The target was the anti-sigma factor antagonist from Thermodesulfobacteriota.

Target sequence: MDITCTLSNNRALVGLSGRMDAVTAPAFEQHCESLITQGTTAVIADMSGLEYISSAGLRSILSSAKKLRTAGGNLSFCGMTGMVDEVFRVSGFFKMFRVFATKDEALAE

Starting minibinder sequence: MDEDREEKLDIILEALEYVVALIIDQRIRGKGSSRVIKALAILLDKLEKISKEVEDDEDLKEFVKAIMETIKEIMEELKKKDQ

This is the structural model for those sequences.
């Protein structure tokens, strides 16, 4: 899984591509922890490049969201497609998190 | 308490992976709604029991509530499709 990051004001747009599973999910958690240490607590995860997410990936999202919330920020998402969109829907994540169709819409907040 | 919380979360997430696989398969094949509805009803019953066990864990309680609401919606959608 590749992670990209663009910082603007107090927000990070974190691009995820490939697969988020038990092997790769810790990298996302570590990236969010690093952002908090740097003073960035509002994170938008761009899911448009993500092809697969496992239960370990969902666990990592829940953990990261809690850490960001505890630090005074939040975790939101954009660009959901395919199988990942279905996993988010069934898991109830659309009821728990702000999810935007595009990164431009997420950034307009 | 942390170990118990993680075990409950594992049970929920593994069940979600199973149910997601069934729903995706039903979408592709265009049939099997009754089997998916039965699996969702079993998961809903388990979540109701877990919900009582995690009343003091606000984050996990919120997650369980969100799943249960979504599962009920999907079951209604699938029942309409069988009409």

All structures and effects on binding were computed, not determined by experiment.

## Variant 1

D10Y/L16F/I67L was expected to weaken binding greatly. Tyr10 lay against the target's Arg59 but could not replace the salt bridge made by Asp10, and the binder's Leu9 and Leu13 lost contact with that arginine. Phe16 kept the contacts of Leu16 with target Val90 and Ser91, while Leu67 settled against Ser91. The loss could not be assigned to one edit, and none was retained.

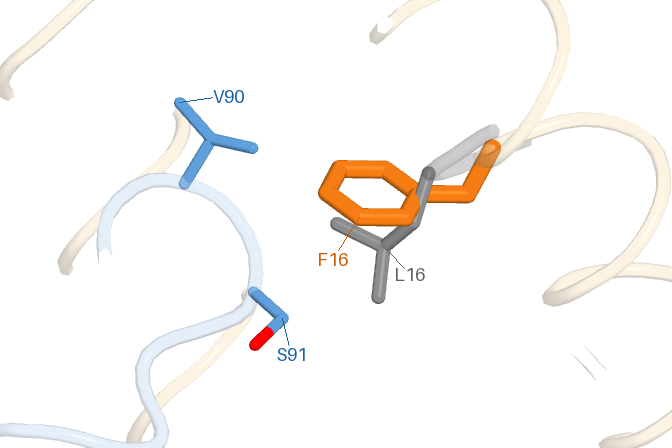
L16F beside target Val90 and Ser91, with the old side chain in gray, the new one in orange and target residues in blue. Each close-up shows one of several predicted models, with close polar atoms joined by dashes; the discussion ignores those that don't recur across predictions.

## Variant 2

Modelling estimated that D10Y alone sharply diminished binding. On the binder's first helix, Asp10 had paired with target Arg59, whereas Tyr10 only grazed target Ser55. A new hydrogen bond from the binder's Glu14 to Ser55 did not compensate. A bulky, neutral ring was probably a poor substitute for a small polar partner of the arginine.

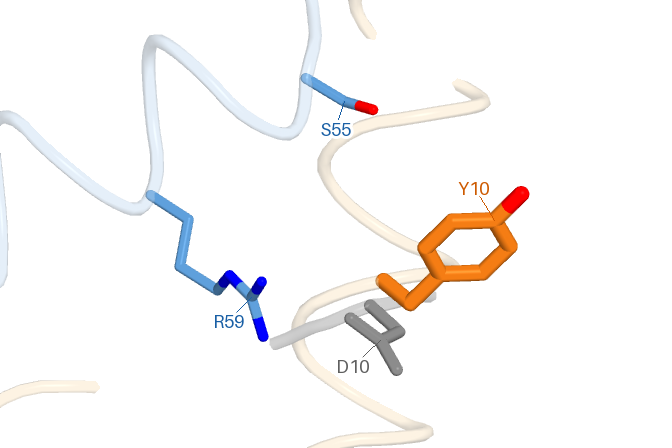
D10Y with target Ser55 and Arg59.

## Variant 3

Given I67F, the binder was predicted to bind the target better. Ile67, on the third helix, had scarcely reached target Val90, Ser91 and Gly92, but Phe67 rested on Ser91. The binder's Leu16 and Val19 gained contacts with target Leu58 and Val90, respectively, although Val20, Ile23 and Ile74 each lost one. The larger ring may have filled spare room between the proteins. This variant became the parent sequence.

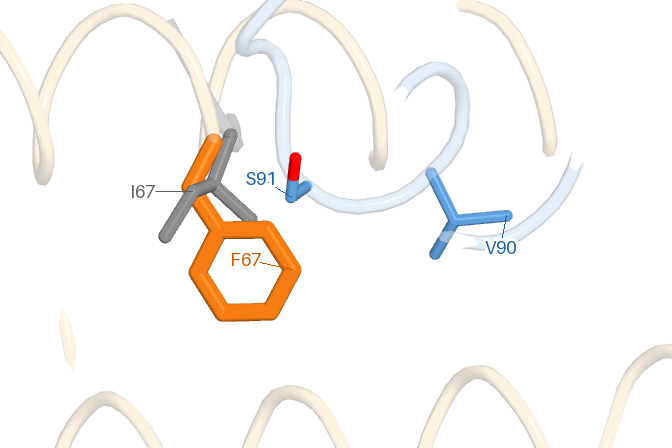
I67F with target Val90 and Ser91.

## Variant 4

L13V greatly weakened the predicted affinity. Leu13 had lain against target Arg59, and the shorter Val13 touched target Ser55 instead. Leucine's reach toward the arginine, whose stem offers a nonpolar surface, may have mattered, as may its greater preference for a helix.

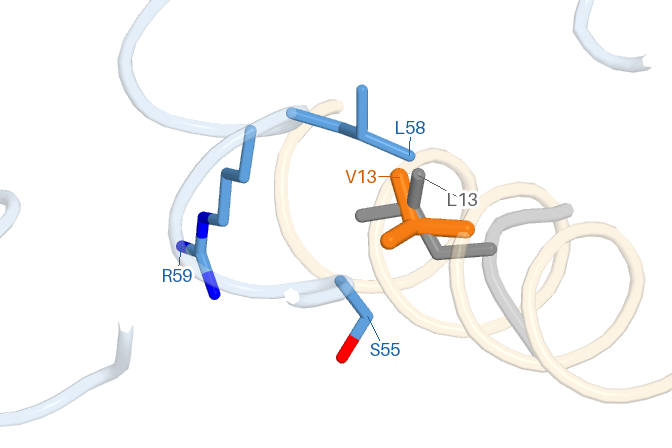
L13V with target Ser55, Leu58 and Arg59.

## Variant 5

According to the prediction, E17D/V19A made the binder better at holding the target. Both shortened side chains lost contact: Asp17 gave up the hydrogen bond from Glu17 to target Ser55, and Ala19 only brushed target Val90. Elsewhere, the binder's Ile23 and Ile74 came to rest on Val90, and its Glu77 formed a salt bridge with target Arg89. The trimming may have let the helices seat better, though neither edit was tested alone. Both entered the parent sequence.

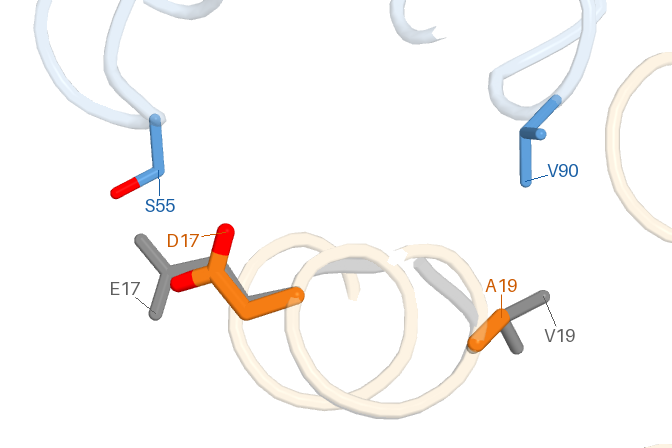
E17D/V19A with target Ser55 and Val90.

## Variant 6

A19P was evaluated computationally, and the call was strongly unfavorable. Pro19 lost even the faint contact of Ala19 with target Val90, and the binder's Leu13, Leu16 and Phe63 each shed a contact. Proline cannot donate a backbone hydrogen bond, so it probably distorted the first helix.

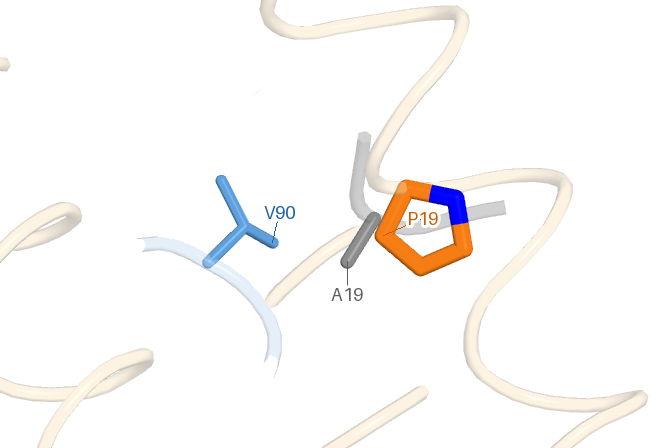
A19P with target Val90.

## Variant 7

The expectation was that F63R would weaken binding severely. Phe63 had nestled among target Leu62, Ser91, Phe93 and Met96. With Arg63, the complex could not be modelled reliably, so no new contacts could be assigned. Placing a charge in this largely hydrophobic patch was the likely cause.

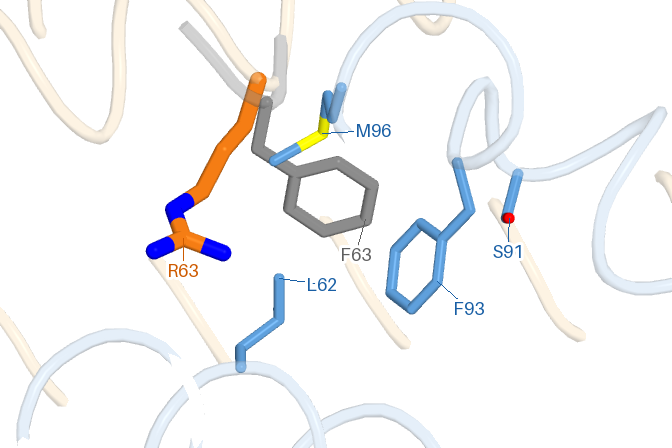
F63R with target Leu62, Ser91, Phe93 and Met96.

## Variant 8

The model estimated that A19L/R27K diminished binding. Leu19 reached target Val90, but the binder's Val20 and Ile23 lost their hold on it. Lys27, like Arg27, paired with target Glu86 while lying near the positive charge of target Arg89. Crowding by the leucine would fit the earlier result with a smaller residue at position 19, although the lysine could also have contributed.

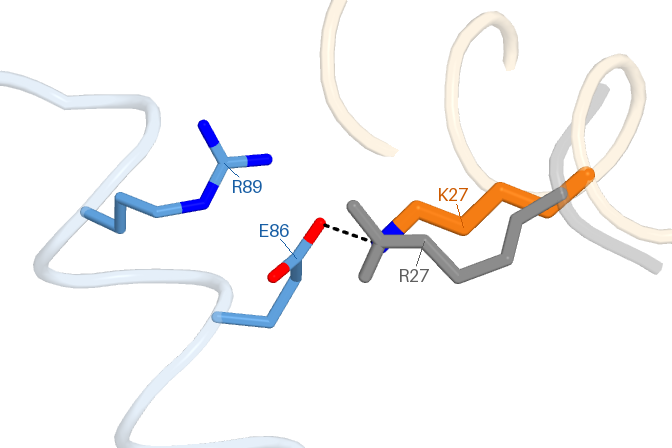
R27K with target Glu86 and Arg89.

## Variant 9

With F63Y/E73F/E77V, the binder was expected to bind far worse. Tyr63 stayed against target Leu62, Phe93 and Met96 but no longer touched Ser91. Phe73 and Val77 found no stable partners, and the salt bridges of the two glutamates to target Lys95 and Arg89 disappeared. Either the lost charge pairing or the added hydroxyl in a hydrophobic patch could have been costly.

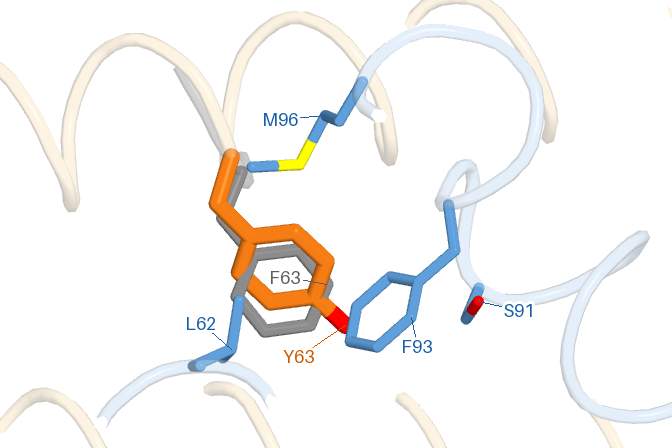
F63Y with target Leu62, Ser91, Phe93 and Met96.

## Variant 10

L16V improved the computed affinity. Leu16 had touched target Leu58, Val90 and Ser91, whereas Val16 kept only Ser91. The binder's Val20 regained target Val87, and its Arg27 was no longer close to the like-charged target Arg89. The contacts did not fully explain the gain, but a smaller side chain may have fitted better once Phe67 also bore on Ser91. The edit joined the parent sequence.

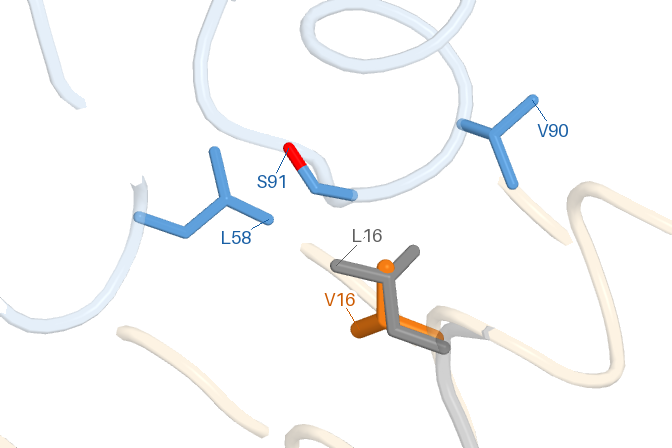
L16V with target Leu58, Val90 and Ser91.

## Variant 11

By the prediction, V20L/E73D left the binder about equally able to hold the target. Leu20 added target Met83 and Glu86 to the Val87 and Val90 contacts of Val20, and Asp73 preserved the salt bridge to target Lys95. The binder's Ile24 lost Glu86 and its Ala66 lost Lys95, so gains and losses may have cancelled. The parent sequence was kept.

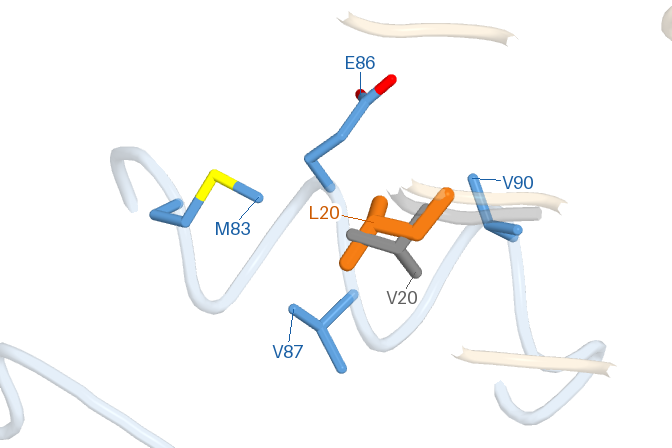
V20L with target Met83, Glu86, Val87 and Val90.

## Variant 12

The computed verdict on D10Y/L13W/T70E was unfavorable. Trp13 extended the contacts of Leu13 from target Leu58 and Arg59 to Ser55 and Leu62. Glu70, replacing a threonine that rested on target Val90, added salt bridges to target Arg89 and Lys95. However, Tyr10 had no lasting contact, and Arg59 lost its salt bridges to binder positions 6 and 10 and its contact with Leu9. The tyrosine, harmful alone in an earlier parent sequence, may have masked any benefit from the other edits.

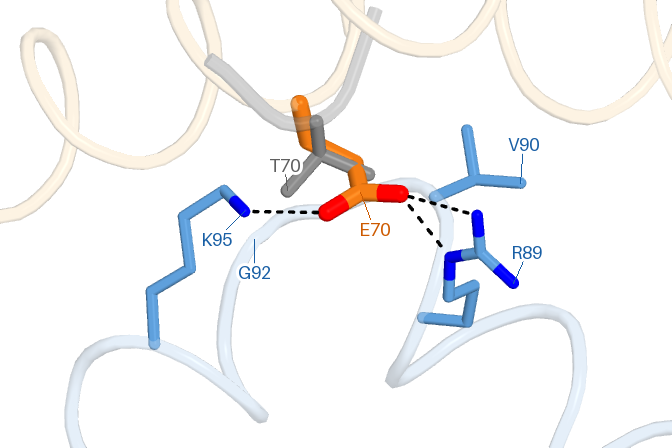
T70E with target Arg89, Val90, Gly92 and Lys95.

## Variant 13

L9D was expected to weaken binding. Leu9 had rested on target Arg59, which Asp9 hardly reached, and the salt bridge from the binder's Glu6 to that arginine was lost. Despite its complementary charge, aspartate seemed too short to replace the leucine contact.

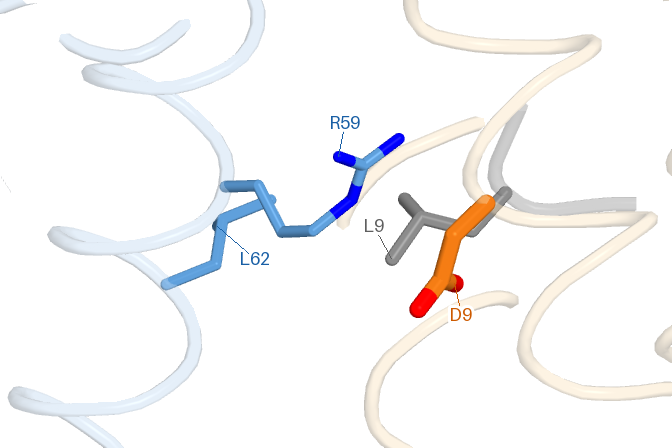
L9D with target Arg59 and Leu62.

## Variant 14

The model estimated that L9E left binding essentially unchanged. One methylene longer than aspartate, Glu9 formed a salt bridge with target Arg59 in place of the leucine's packing. The binder's Glu6 again lost its own bridge, so the arginine in effect changed partners. Reaching Arg59 appeared to matter more than the kind of contact. Leu9 remained in the parent sequence.

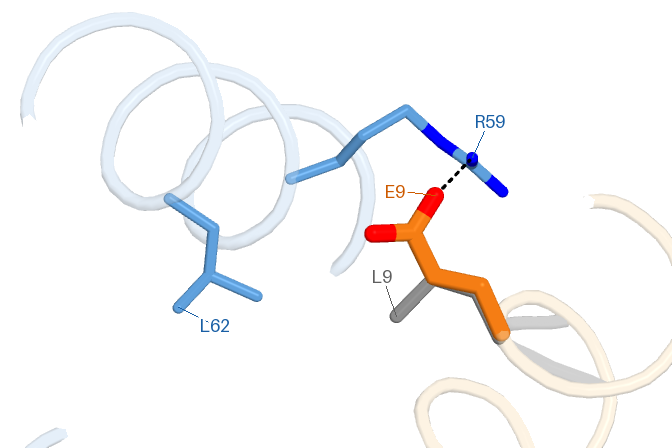
L9E with target Arg59 and Leu62.

## Variant 15

Given M68Q, the binder was predicted to bind much as before. Neither methionine nor glutamine at this third-helix position made a persistent contact with the target, which probably explained the indifference. The edit was not retained.

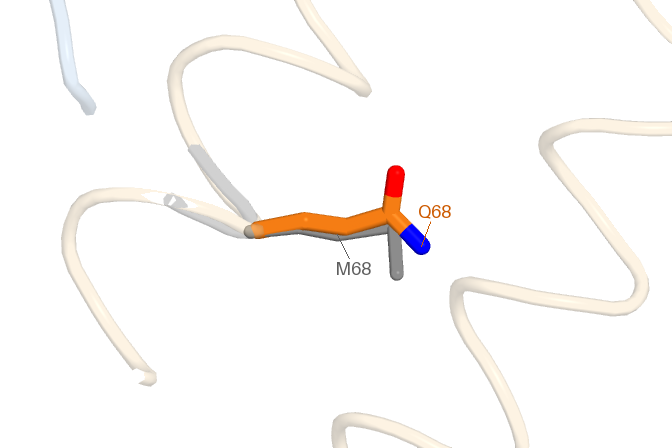
M68Q, with no target residue near enough to be drawn.

## Variant 16

I23E left the predicted affinity about where it was. Glu23 kept the contact of Ile23 with target Val90 and gained a salt bridge to target Arg89, but it also lay near the negatively charged target Glu86. The binder's Arg27 again approached Arg89. Attraction and repulsion plausibly balanced, and the parent sequence stood.

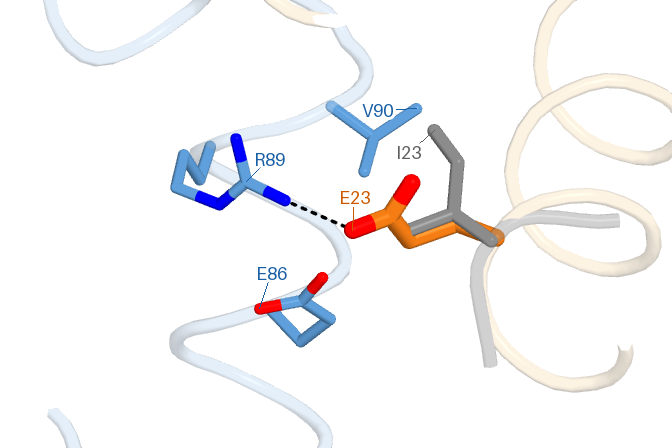
I23E with target Glu86, Arg89 and Val90.

## Variant 17

According to the prediction, E62D made little difference to the binder's hold. Glu62 had touched target Met96, and the shorter Asp62 did not. That contact apparently contributed little, and the edit was not carried forward.

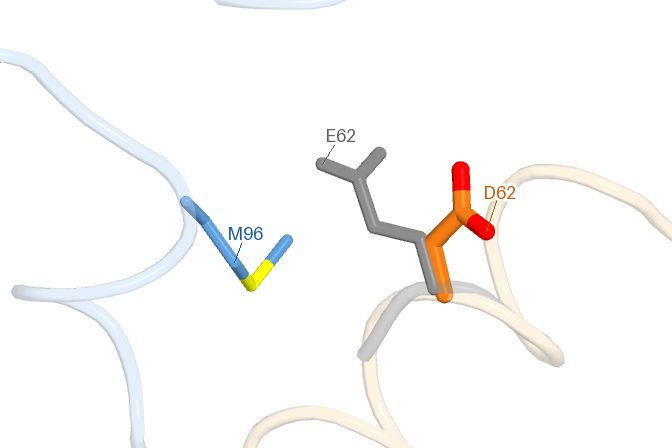
E62D with target Met96.

## Variant 18

D10T/I23V/T70A was assessed computationally, and the call was favorable. Thr10 replaced the salt bridge to target Arg59 with a hydrogen bond, suggesting that a small polar residue could serve where tyrosine had not. Val23 kept the contact with target Val90. Ala70 only skimmed target Arg89, Val90, Gly92 and Lys95, where Thr70 had pressed on Val90, and the binder's Arg27 added packing against target Glu86. Smaller side chains may again have eased the fit, but no edit could be credited alone. All three entered the parent sequence.

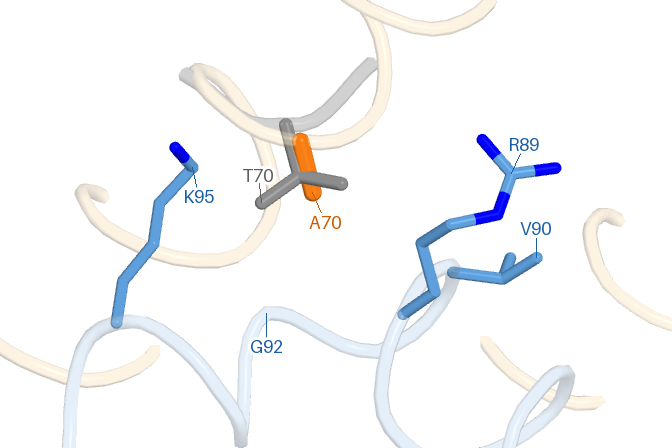
T70A with target Arg89, Val90, Gly92 and Lys95.

## Variant 19

L13D/V23I/A66R was expected to weaken binding greatly. The binder shifted on the target. Asp13 formed a hydrogen bond to target Ser55 and a salt bridge to Arg59 and touched Ala56, but left Leu58, while the binder's Glu6, Leu9 and Thr10 all lost Arg59. Ile23 still touched target Val90, and Arg66 kept target Met96 but lost the Gly92 contact of Ala66. Removing the hydrophobic leucine or enlarging the alanine could each have displaced the binder.

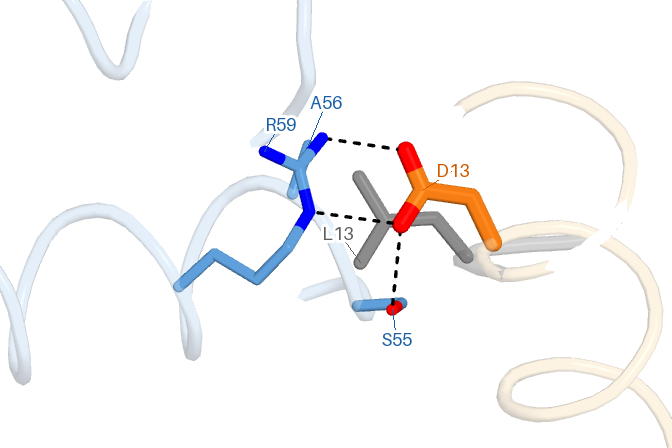
L13D with target Ser55, Ala56 and Arg59, the old binder being superimposed on the new pose.

## The final design

Variant 18 was the best overall, carrying D10T/L16V/E17D/V19A/I23V/I67F/T70A relative to the start. It was predicted to bind far better than the starting design, through a confidently modelled interface.

Final sequence: MDEDREEKLTIILEAVDYAVALVIDQRIRGKGSSRVIKALAILLDKLEKISKEVEDDEDLKEFVKAFMEAIKEIMEELKKKDQ

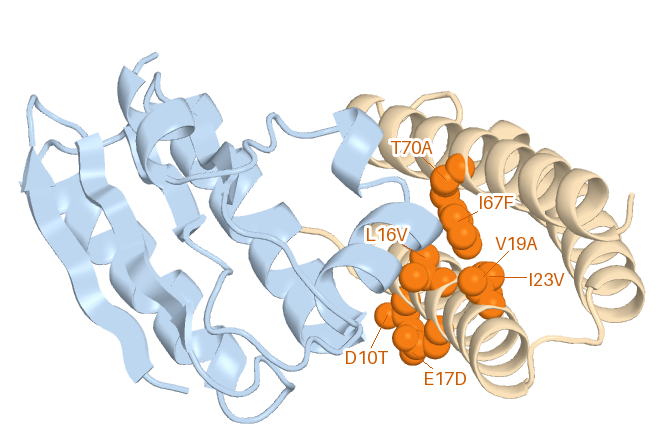
The final complex, with the target in pale blue, the binder in pale orange and side chains that differ from the start as orange spheres.

## What the target wanted

The predictions favored a hydrophobic center, with the binder's Phe63 against target Leu62, Phe93 and Met96, its Phe67 against Val90 and Ser91, and its Leu13 against Leu58 and Arg59. Around these they favored compact side chains: valine at binder position 16 and, on the evidence of combined edits only, valine at 23 and alanine at 19 and 70. The binder's Val20 and Ile74 also covered target Val90.

The favored design ringed this center with polar partners. Target Arg59 was held by the binder's Glu6, a small polar residue at 10 and a side chain at 9 long enough to reach it. The binder's Asp59 paired with target Lys66 and Arg69, Glu73 with Lys95, Glu77 with Arg89 and Arg27 with Glu86, while its Asp17 hydrogen-bonded to Ser55. Several of these pairings were never tested alone.

The predictions argued against arginine at binder position 63, tyrosine at 10, valine at 13, aspartate at 9 and proline at 19. Less certainly, they disfavored aspartate at 13, bulk at 19 or 66, and removal of the acids at 73 and 77. Additional contacts or salt bridges often brought no predicted gain when they came at the expense of existing ones.